Side-chain changes in a minibinder against a protein tyrosine phosphatase

The starting design is a 90-residue minibinder that rests its second and third helices against a protein tyrosine phosphatase. All structures and binding outcomes here are computed, not measured.

Target: MVQSVLMVCLGNICRSPTAEAVLRRMAADAGLRLQVDSAGTGGWHVDKPPHPPAIRAAAARGYDLSALRARQVTERDFSRFDLIVAMDRDNLATLERLRPAGSGARLRLLLDYAGAACGGEVPDPYFTGDYETALDLIEAGCAGLVEALRRGCATQPQ

Starting design: RPVRREDFEEVVKEVEKLRELFEKFGLPNMANPLEDGLEDFLNGMSQRNAYEYFTQSIKRLRKAAKAKGLKPFDERLEDLRKAVERAFGQ

Co-folded model of the target and the binder:
């Protein structure tokens, strides 16, 4: 069963730290014992806190990102986490290239859990300026992921 | 190979043009990642990391501009890409 999830975006300062906090909250509310972390495919922001507008948007909905610090995905993450969830298809493609041969982690796109938004991507608010849309989509994806985790089908192809 | 001052100054100029264009369209904050990259390079980011950062940033801005229907940005972003290639490319 999935007991650990890594949320991944490009910089680990906007989308994936938000997704980490949202998933952690929703999983706890659903009674799941889930280890949640986040990382970036790029290393430019390592050790930086989340971008201030992302912190503010999340805080307005009750998520505290302020203690989180950016880090870069490593090959060890593919053995440390059961499920690695990408914010967009570029993130997913980079994860597929980094994946060590024989690693067991499953790779998924966040919005594949979001029903009607299945196959969509979470836009990068660092470049769009739109933190509310990104947060809405992150919450929708995380809610679907928690439901899939509760049902034991988070790693199924559908 | 060290980044030539003239080539870096061209990147700065193209970023300023993009900031002005974004401001004209009411989106001044969309240039912030480009300005962050200029500052990071001046503060010690390597040439290789700067090249990768600007390349990814331009790709993301093309996607964001397309989603907002901002066709005029395609040529401006291409001008920046060429300047980035001249300044930081291999």
């Amino acid at each position: 069963m999935v007991q650990s999830v890594l949320m991944v975006c490009l910089g680990n300062i906007c989308r994936s730290p938000t997704a980490e906090a949202v998933l952690r909250r929703m999983a706890a509310d659903a009674g799941l014992r889930l280890q949640v972390d986040s990382a970036g495919t790029g290393g430019w922001h390592v050790d930086k806190p989340p971008h201030p507008p992302a912190i503010r948007a999340a805080a307005a909905r009750g998520y505290d990102l302020s203690a989180l610090r950016a880090r870069q995905v490593t090959e060890r993450d593919f053995s440390r986490f059961d499920l690695i969830v990408a914010m967009d298809r570029d993130n997913l493609a980079t994860l597929e290239r980094l994946r060590p041969a024989g690693s067991g982690a499953r790779l998924r796109l966040l919005l594949d859990y979001a029903g009607a938004a299945c196959g969509g991507e979470v836009p990068d608010p660092y470049f769009t300026g739109d933190y509310e849309t990104a947060l809405d989509l992150i919450e929708a994806g995380c809610a679907g992921l928690v439901e899939a985790l509760r049902r034991g089908c988070a790693t199924q192809p559908q | 190979r060290p980044v030539r001052r003239e080539d870096f100054e061209e990147v700065v100029k193209e970023v300023e043009k993009l900031r002005e264009l974004f401001e004209k369209f009411g989106l001044p904050n969309m240039a912030n990642p480009l300005e962050d990259g200029l500052e990071d390079f001046l503060n010690g980011m390597s040439q290789r990391n700067a090249y990768e950062y600007f390349t990814q940033s331009i790709k993301r801005l093309r996607k964001a501009a397309k989603a907002k229907g901002l066709k005029p940005f395609d040529e401006r972003l291409e001008d920046l890409r060429k300047a980035v290639e001249r300044a930081f490319g291999q």

Helix 2 meets target Tyr126, Phe127 and Lys48. Helix 3 lies across target Trp44, Leu10 and Phe127 and forms salt bridges with target Asp88, Asp90 and Glu121. Each step is compared with the baseline, the best design so far. Residues belong to the binder unless marked as the target's.

Step 1. Arg60 touches target Leu10 and Phe127 and pairs with target Asp88, while Lys63 pairs with target Glu121. Does R60F+K63E leave predicted binding better or worse?

Result: Far worse. No reliable pose emerges. Losing both salt bridges and placing a negative charge near the target's acidic residues may be responsible.

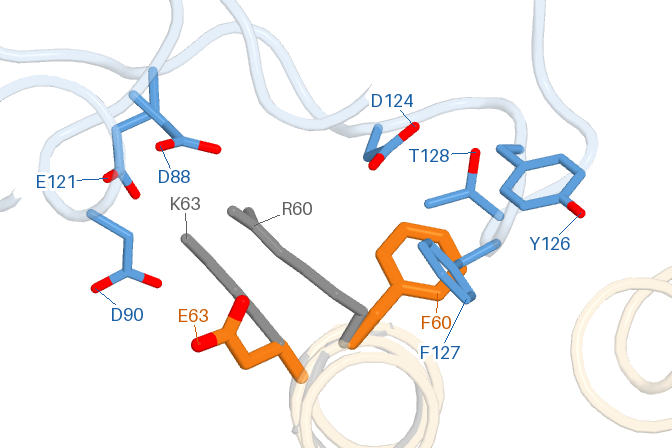
R60F+K63E overlaid on the baseline pose near target Asp88, Glu121 and Phe127, with old side chains gray, new ones orange and target residues blue. Only one of the repeated predictions is pictured each time, with dashes for its possible hydrogen bonds; the text counts only contacts that most of the models share.

Step 2. Ser57 sits against target Phe127, and Lys68 grazes target Thr128. Might S57P+K68R be expected to bind more poorly?

Result: Yes, much poorer binding is expected. The binder's placement becomes uncertain, plausibly because proline, lacking a backbone hydrogen-bond donor, disrupts helix 3.

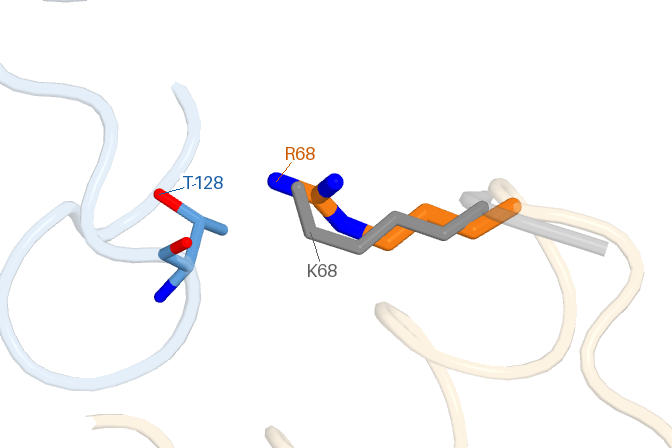
K68R overlaid on the baseline pose beside target Thr128.

Step 3. Glu52 rests on target Trp44, and Arg60 bridges to target Asp88. What does E52F+R60K do to predicted affinity?

Result: Lowers it. Keeping a positive charge at 60 is not enough for this pair, and without a dependable pose the cause stays open.

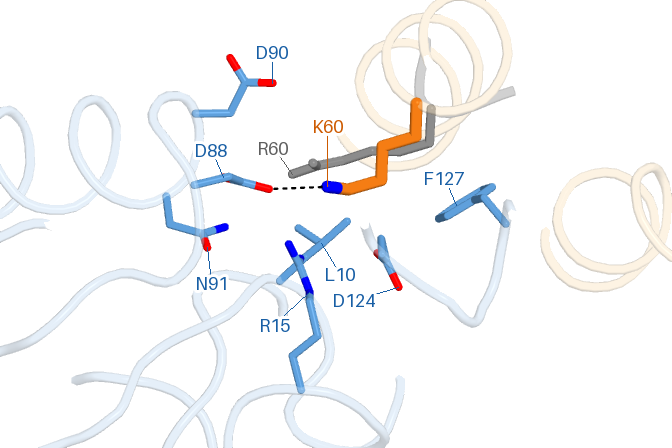
R60K near target Leu10, Asp88 and Phe127.

Step 4. Arg60 and Leu61 both contact target Phe127. Is modelled binding worse or better with R60L+L61V?

Result: Far worse. The pose is unresolved. These shorter side chains may cover the ring poorly, and valine is less suited to a helix.

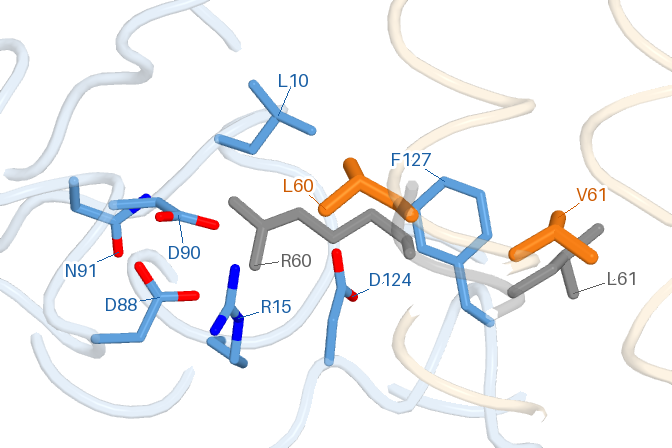
R60L+L61V near target Leu10 and Phe127.

Step 5. Ser57, like Arg60, lies against target Phe127. Should S57L+R60N bind better or worse than the baseline?

Result: Far worse, by prediction, with no clear placement. Leucine may crowd a space sized for serine, and asparagine may fall short of target Leu10.

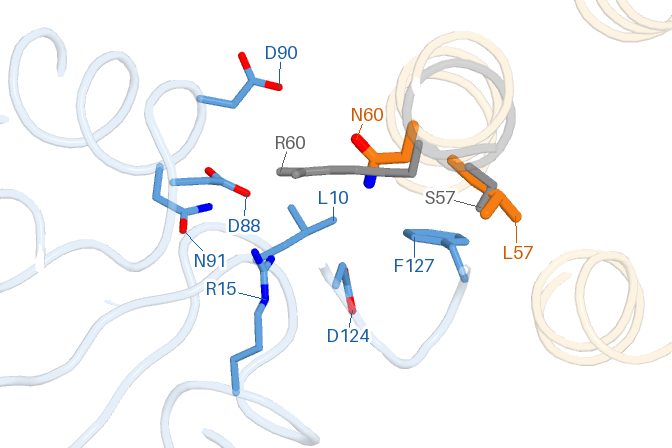
S57L+R60N near target Leu10, Asp88 and Phe127.

Step 6. Met30 in helix 2 brushes target Phe127 and Thr128, and Glu52 meets target Trp44. Might M30E+E52K weaken binding?

Result: Yes, a large loss is predicted. Both changes alter charge near aromatic rings, but there is no trustworthy pose to show which matters.

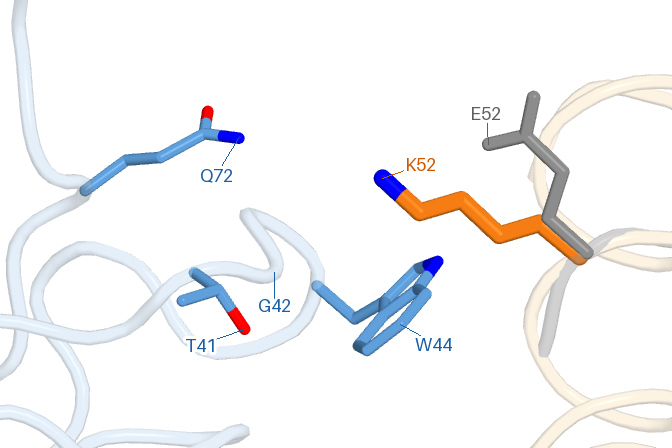
E52K overlaid on the baseline pose near target Trp44 and Gln72.

Step 7. Lys59 and Lys63 in helix 3 pair with target Asp90 and Glu121, respectively. What does K59Y+K63A do to computed affinity?

Result: Raises it, and this becomes the baseline. Neither new residue holds a steady contact, but Met30, Asn32 and Met45 now settle against target Phe127, His51 and Trp44, respectively. Arg60 trades target Asp88 for target Asp90 and leaves the like-charged target Arg15. The benefit therefore seems indirect, arising from broader packing and less repulsion.

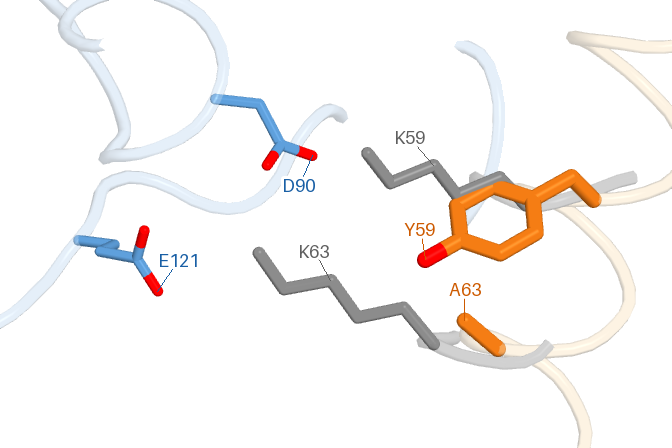
K59Y+K63A near target Asp90 and Glu121.

Step 8. Asp40 pairs with target Lys48, while Lys68 now touches target Thr128 and hydrogen-bonds to its backbone. Is predicted binding worse or better with D40G+K68R?

Result: Far worse. Arg68 keeps the hydrogen bond, but Gly40 loses the salt bridge and may loosen helix 2. The Asn32 and Met45 contacts disappear, and Arg60 returns toward target Arg15.

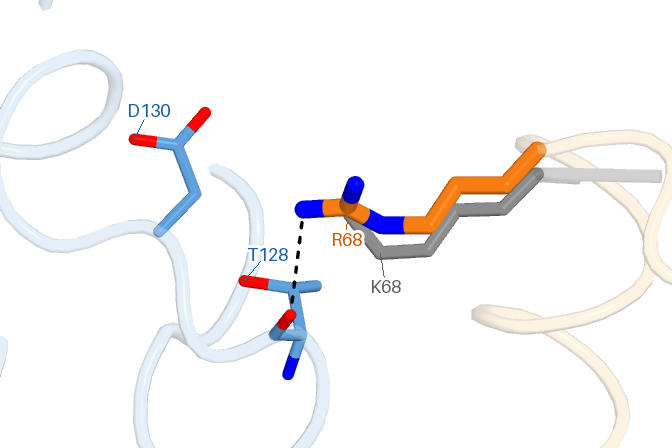
K68R near target Thr128 and Asp130.

Step 9. Met30 lies on target Phe127 and Thr128, and Lys68 also holds that threonine. Does M30V+K68A leave modelled binding better or worse?

Result: Far worse. Val30 only skims the surface, Ala68 loses contact, and Asn32, Met45 and Ala64 lose their packing. This patch probably needs side chains with longer reach.

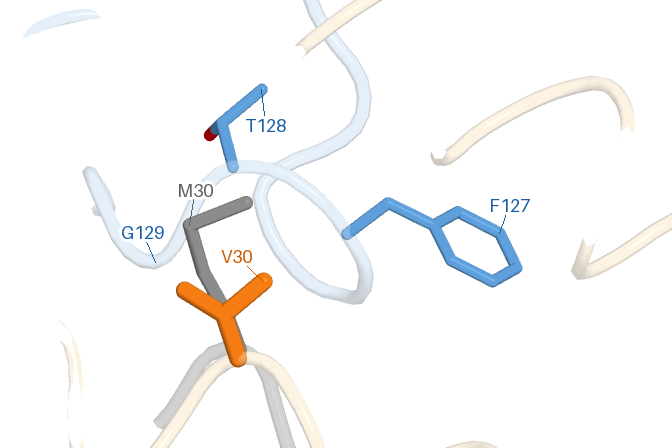
M30V near target Phe127, Thr128 and Gly129.

Step 10. Asp36 hydrogen-bonds to target Tyr126, while Arg60 touches target Leu10 and Phe127 and pairs with target Asp90. Might D36L+R60Q be expected to bind more poorly?

Result: No, better binding is expected, and both changes carry forward. Leu36 packs against target Tyr126, and Gln60 keeps both nonpolar contacts without a charge. Tyr59 gains a hydrogen bond to target Asp90 and Glu52 regains target Trp44, though the Asn32 contact and Lys68 hydrogen bond are lost. Covering the tyrosine ring may outweigh the lost polar bonds, but neither change is tested alone.

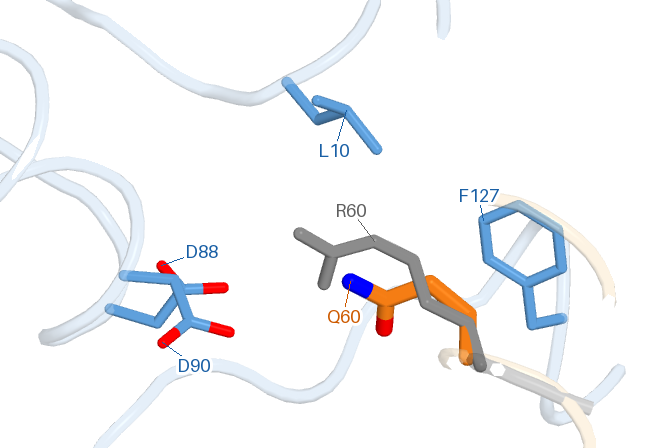
R60Q near target Leu10, Asp90 and Phe127.

Step 11. Pro33 nestles against target Tyr126 and Phe127, and Tyr59 bonds to target Asp90. What does P33G+Y59H do to predicted affinity?

Result: Lowers it sharply, leaving no reliable pose. Glycine probably gives up proline's packing against both rings, and histidine may not reach the aspartate.

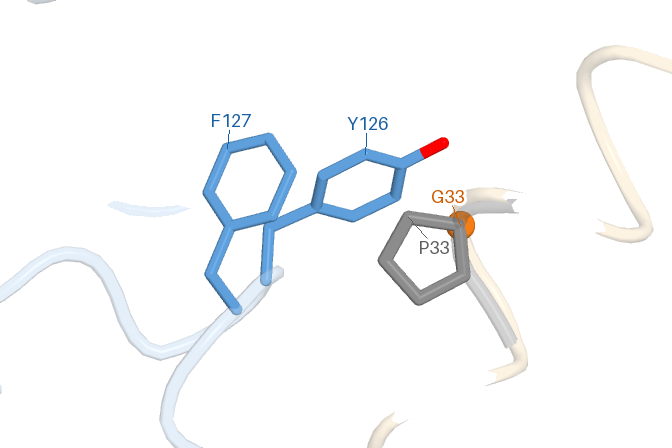
P33G overlaid on the baseline pose beside target Tyr126 and Phe127.

Step 12. Pro33 meets those same two rings, and Asp40 pairs with target Lys48. Is computed binding worse or better with P33F+D40E?

Result: Far worse. The placement is uncertain. Phenylalanine may overfill proline's site, while glutamate's extra length could misalign the salt bridge.

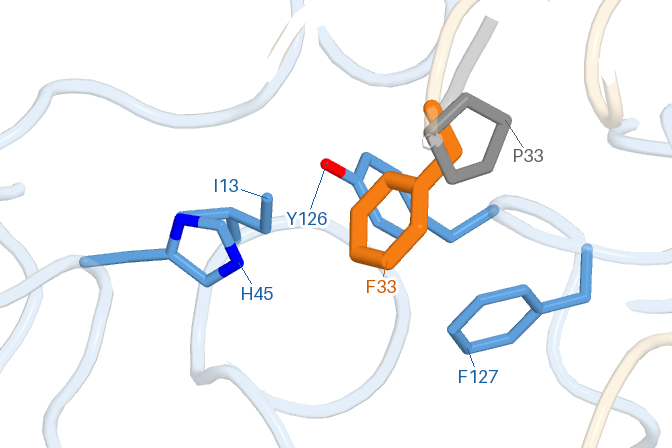
P33F overlaid on the baseline pose near target His45, Tyr126 and Phe127.

Step 13. Glu52 and Gln56 both touch target Trp44, and Gln56 also reaches target Leu10. Does E52W+Q56Y make predicted binding better or worse?

Result: Far worse. No convincing pose forms. Two large rings one helical turn apart may crowd the target's tryptophan.

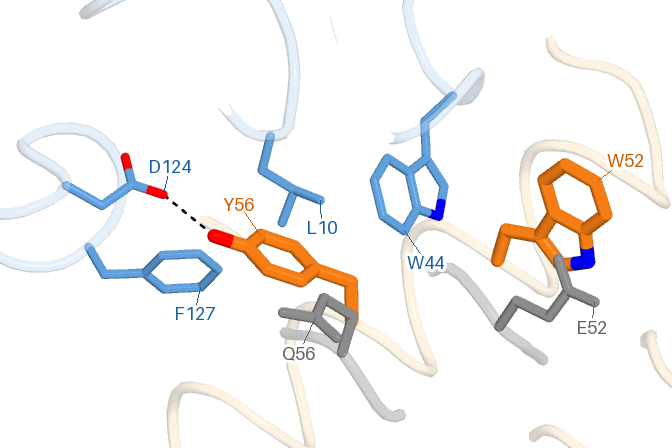
E52W+Q56Y near target Leu10, Trp44 and Phe127.

Step 14. Asn49 contacts target Trp44, and Leu61 contacts target Phe127. Might N49H+L61N bind more poorly?

Result: Yes, far poorer binding is expected. The binder shifts: Asn61 hydrogen-bonds to the backbone of target Phe127 and touches target Thr128, while His49 has no steady partner. Leu36, Asp40 and Glu52 lose their earlier contacts, which the new ones apparently cannot replace.

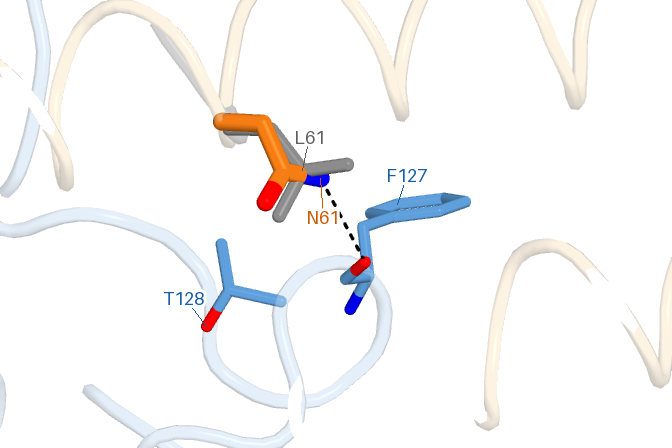
L61N near target Phe127 and Thr128, with the baseline binder overlaid on the new pose.

Step 15. Met45, in a loop, touches target Trp44, and Gln56 spans target Leu10 and Trp44. What does M45F+Q56M do to modelled affinity?

Result: Lowers it. Both new residues keep those partners, and Met56 adds target Phe127, so the contacts do not explain the loss.

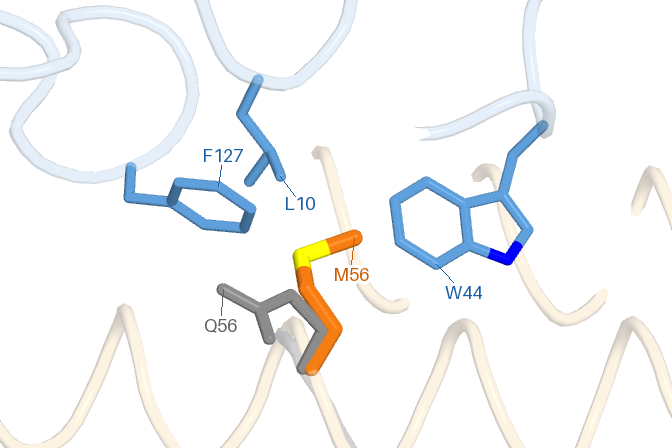
Q56M among target Leu10, Trp44 and Phe127.

Step 16. Neither Asn29 in helix 2 nor Ala63 in helix 3 has a lasting target contact. Is predicted binding worse or better with N29S+A63K?

Result: Better, and this becomes the baseline. Ser29 grazes target Gly129, and the restored Lys63 pairs with target Asp90 instead of its original partner, target Glu121. That salt bridge plausibly helps, although its share cannot be separated from serine's.

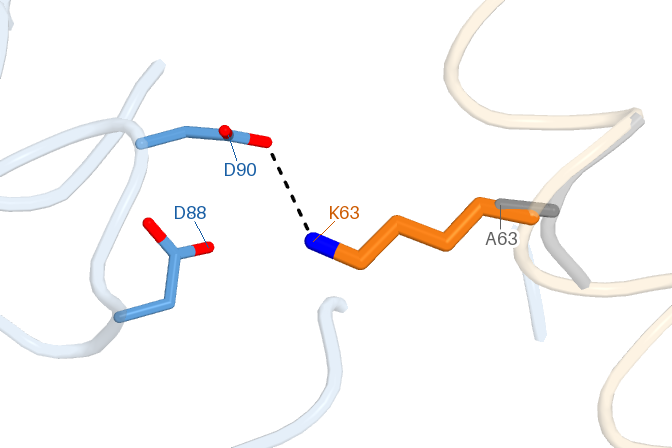
A63K near target Asp88 and Asp90.

Step 17. Met45 and Glu52 both lean on target Trp44. Does M45V+E52Y leave computed binding better or worse?

Result: Far worse. The pose is unresolved. Valine may be too short to reach the tryptophan, and tyrosine too bulky beside it.

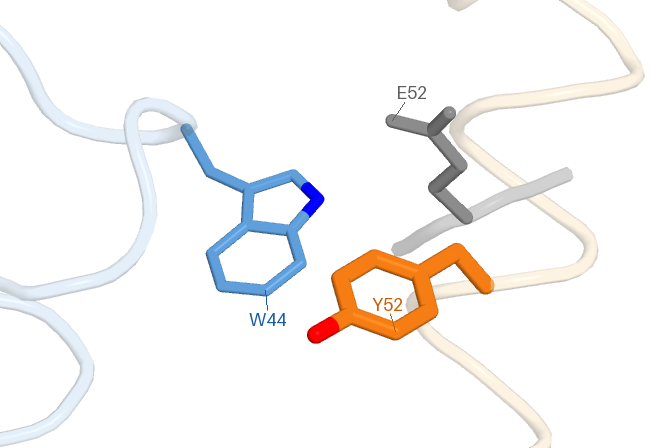
E52Y beside target Trp44.

Step 18. Gln60 touches target Leu10 and Phe127, and Lys68 rests on target Thr128. Might Q60Y+K68N be expected to bind more poorly?

Result: Yes, a large loss is predicted. Tyr60 keeps both contacts, adds target Asp124 and hydrogen-bonds to target Asp88. However, Asn68 loses contact, Met30 leaves target Phe127 and Gln56 leaves target Leu10. These losses seem to outweigh the local gains.

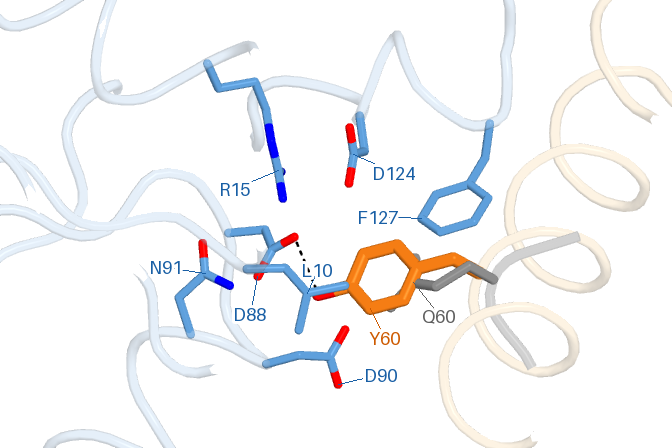
Q60Y near target Leu10, Asp88, Asp124 and Phe127.

The best design is the baseline from step 16. It differs from the start by N29S+D36L+K59Y+R60Q and is predicted to bind far better.

Final design: RPVRREDFEEVVKEVEKLRELFEKFGLPSMANPLELGLEDFLNGMSQRNAYEYFTQSIYQLRKAAKAKGLKPFDERLEDLRKAVERAFGQ

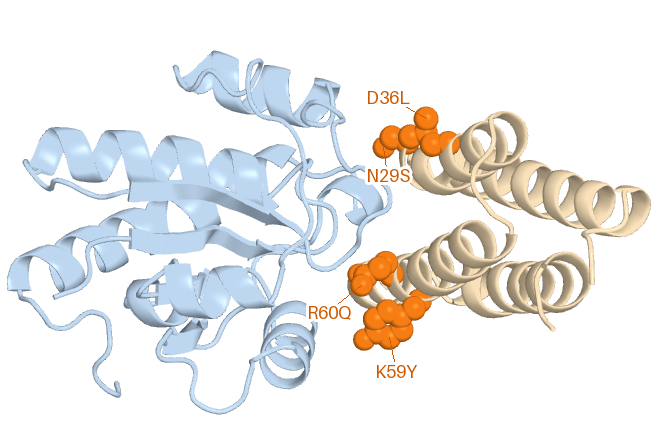
The final complex, with the target pale blue, the binder pale orange and side chains that differ from the start as orange spheres.

The predictions favor close packing around three aromatic residues of the target, although paired changes make each position's preference an inference. Target Phe127 takes nonpolar Met30, Pro33 and Leu61, small Ser57 and neutral Gln60. Target Tyr126 takes Pro33, Leu36 and a hydrogen bond from Tyr53. Target Trp44 takes Tyr53 and the flexible Met45, Glu52 and Gln56, with Gln56 and Gln60 also covering target Leu10.

Around this core, the predictions favor acidic Asp40 opposite target Lys48, hydrogen-bonding Tyr59 and basic Lys63 opposite target Asp90, and Ala64 and the long Lys68 against target Thr128. They disfavor variants with aromatic rings at 33, 45, 52, 56 or 60, shorter side chains at 30, 45, 61 or 68, or new glycines or prolines in the contacting helices.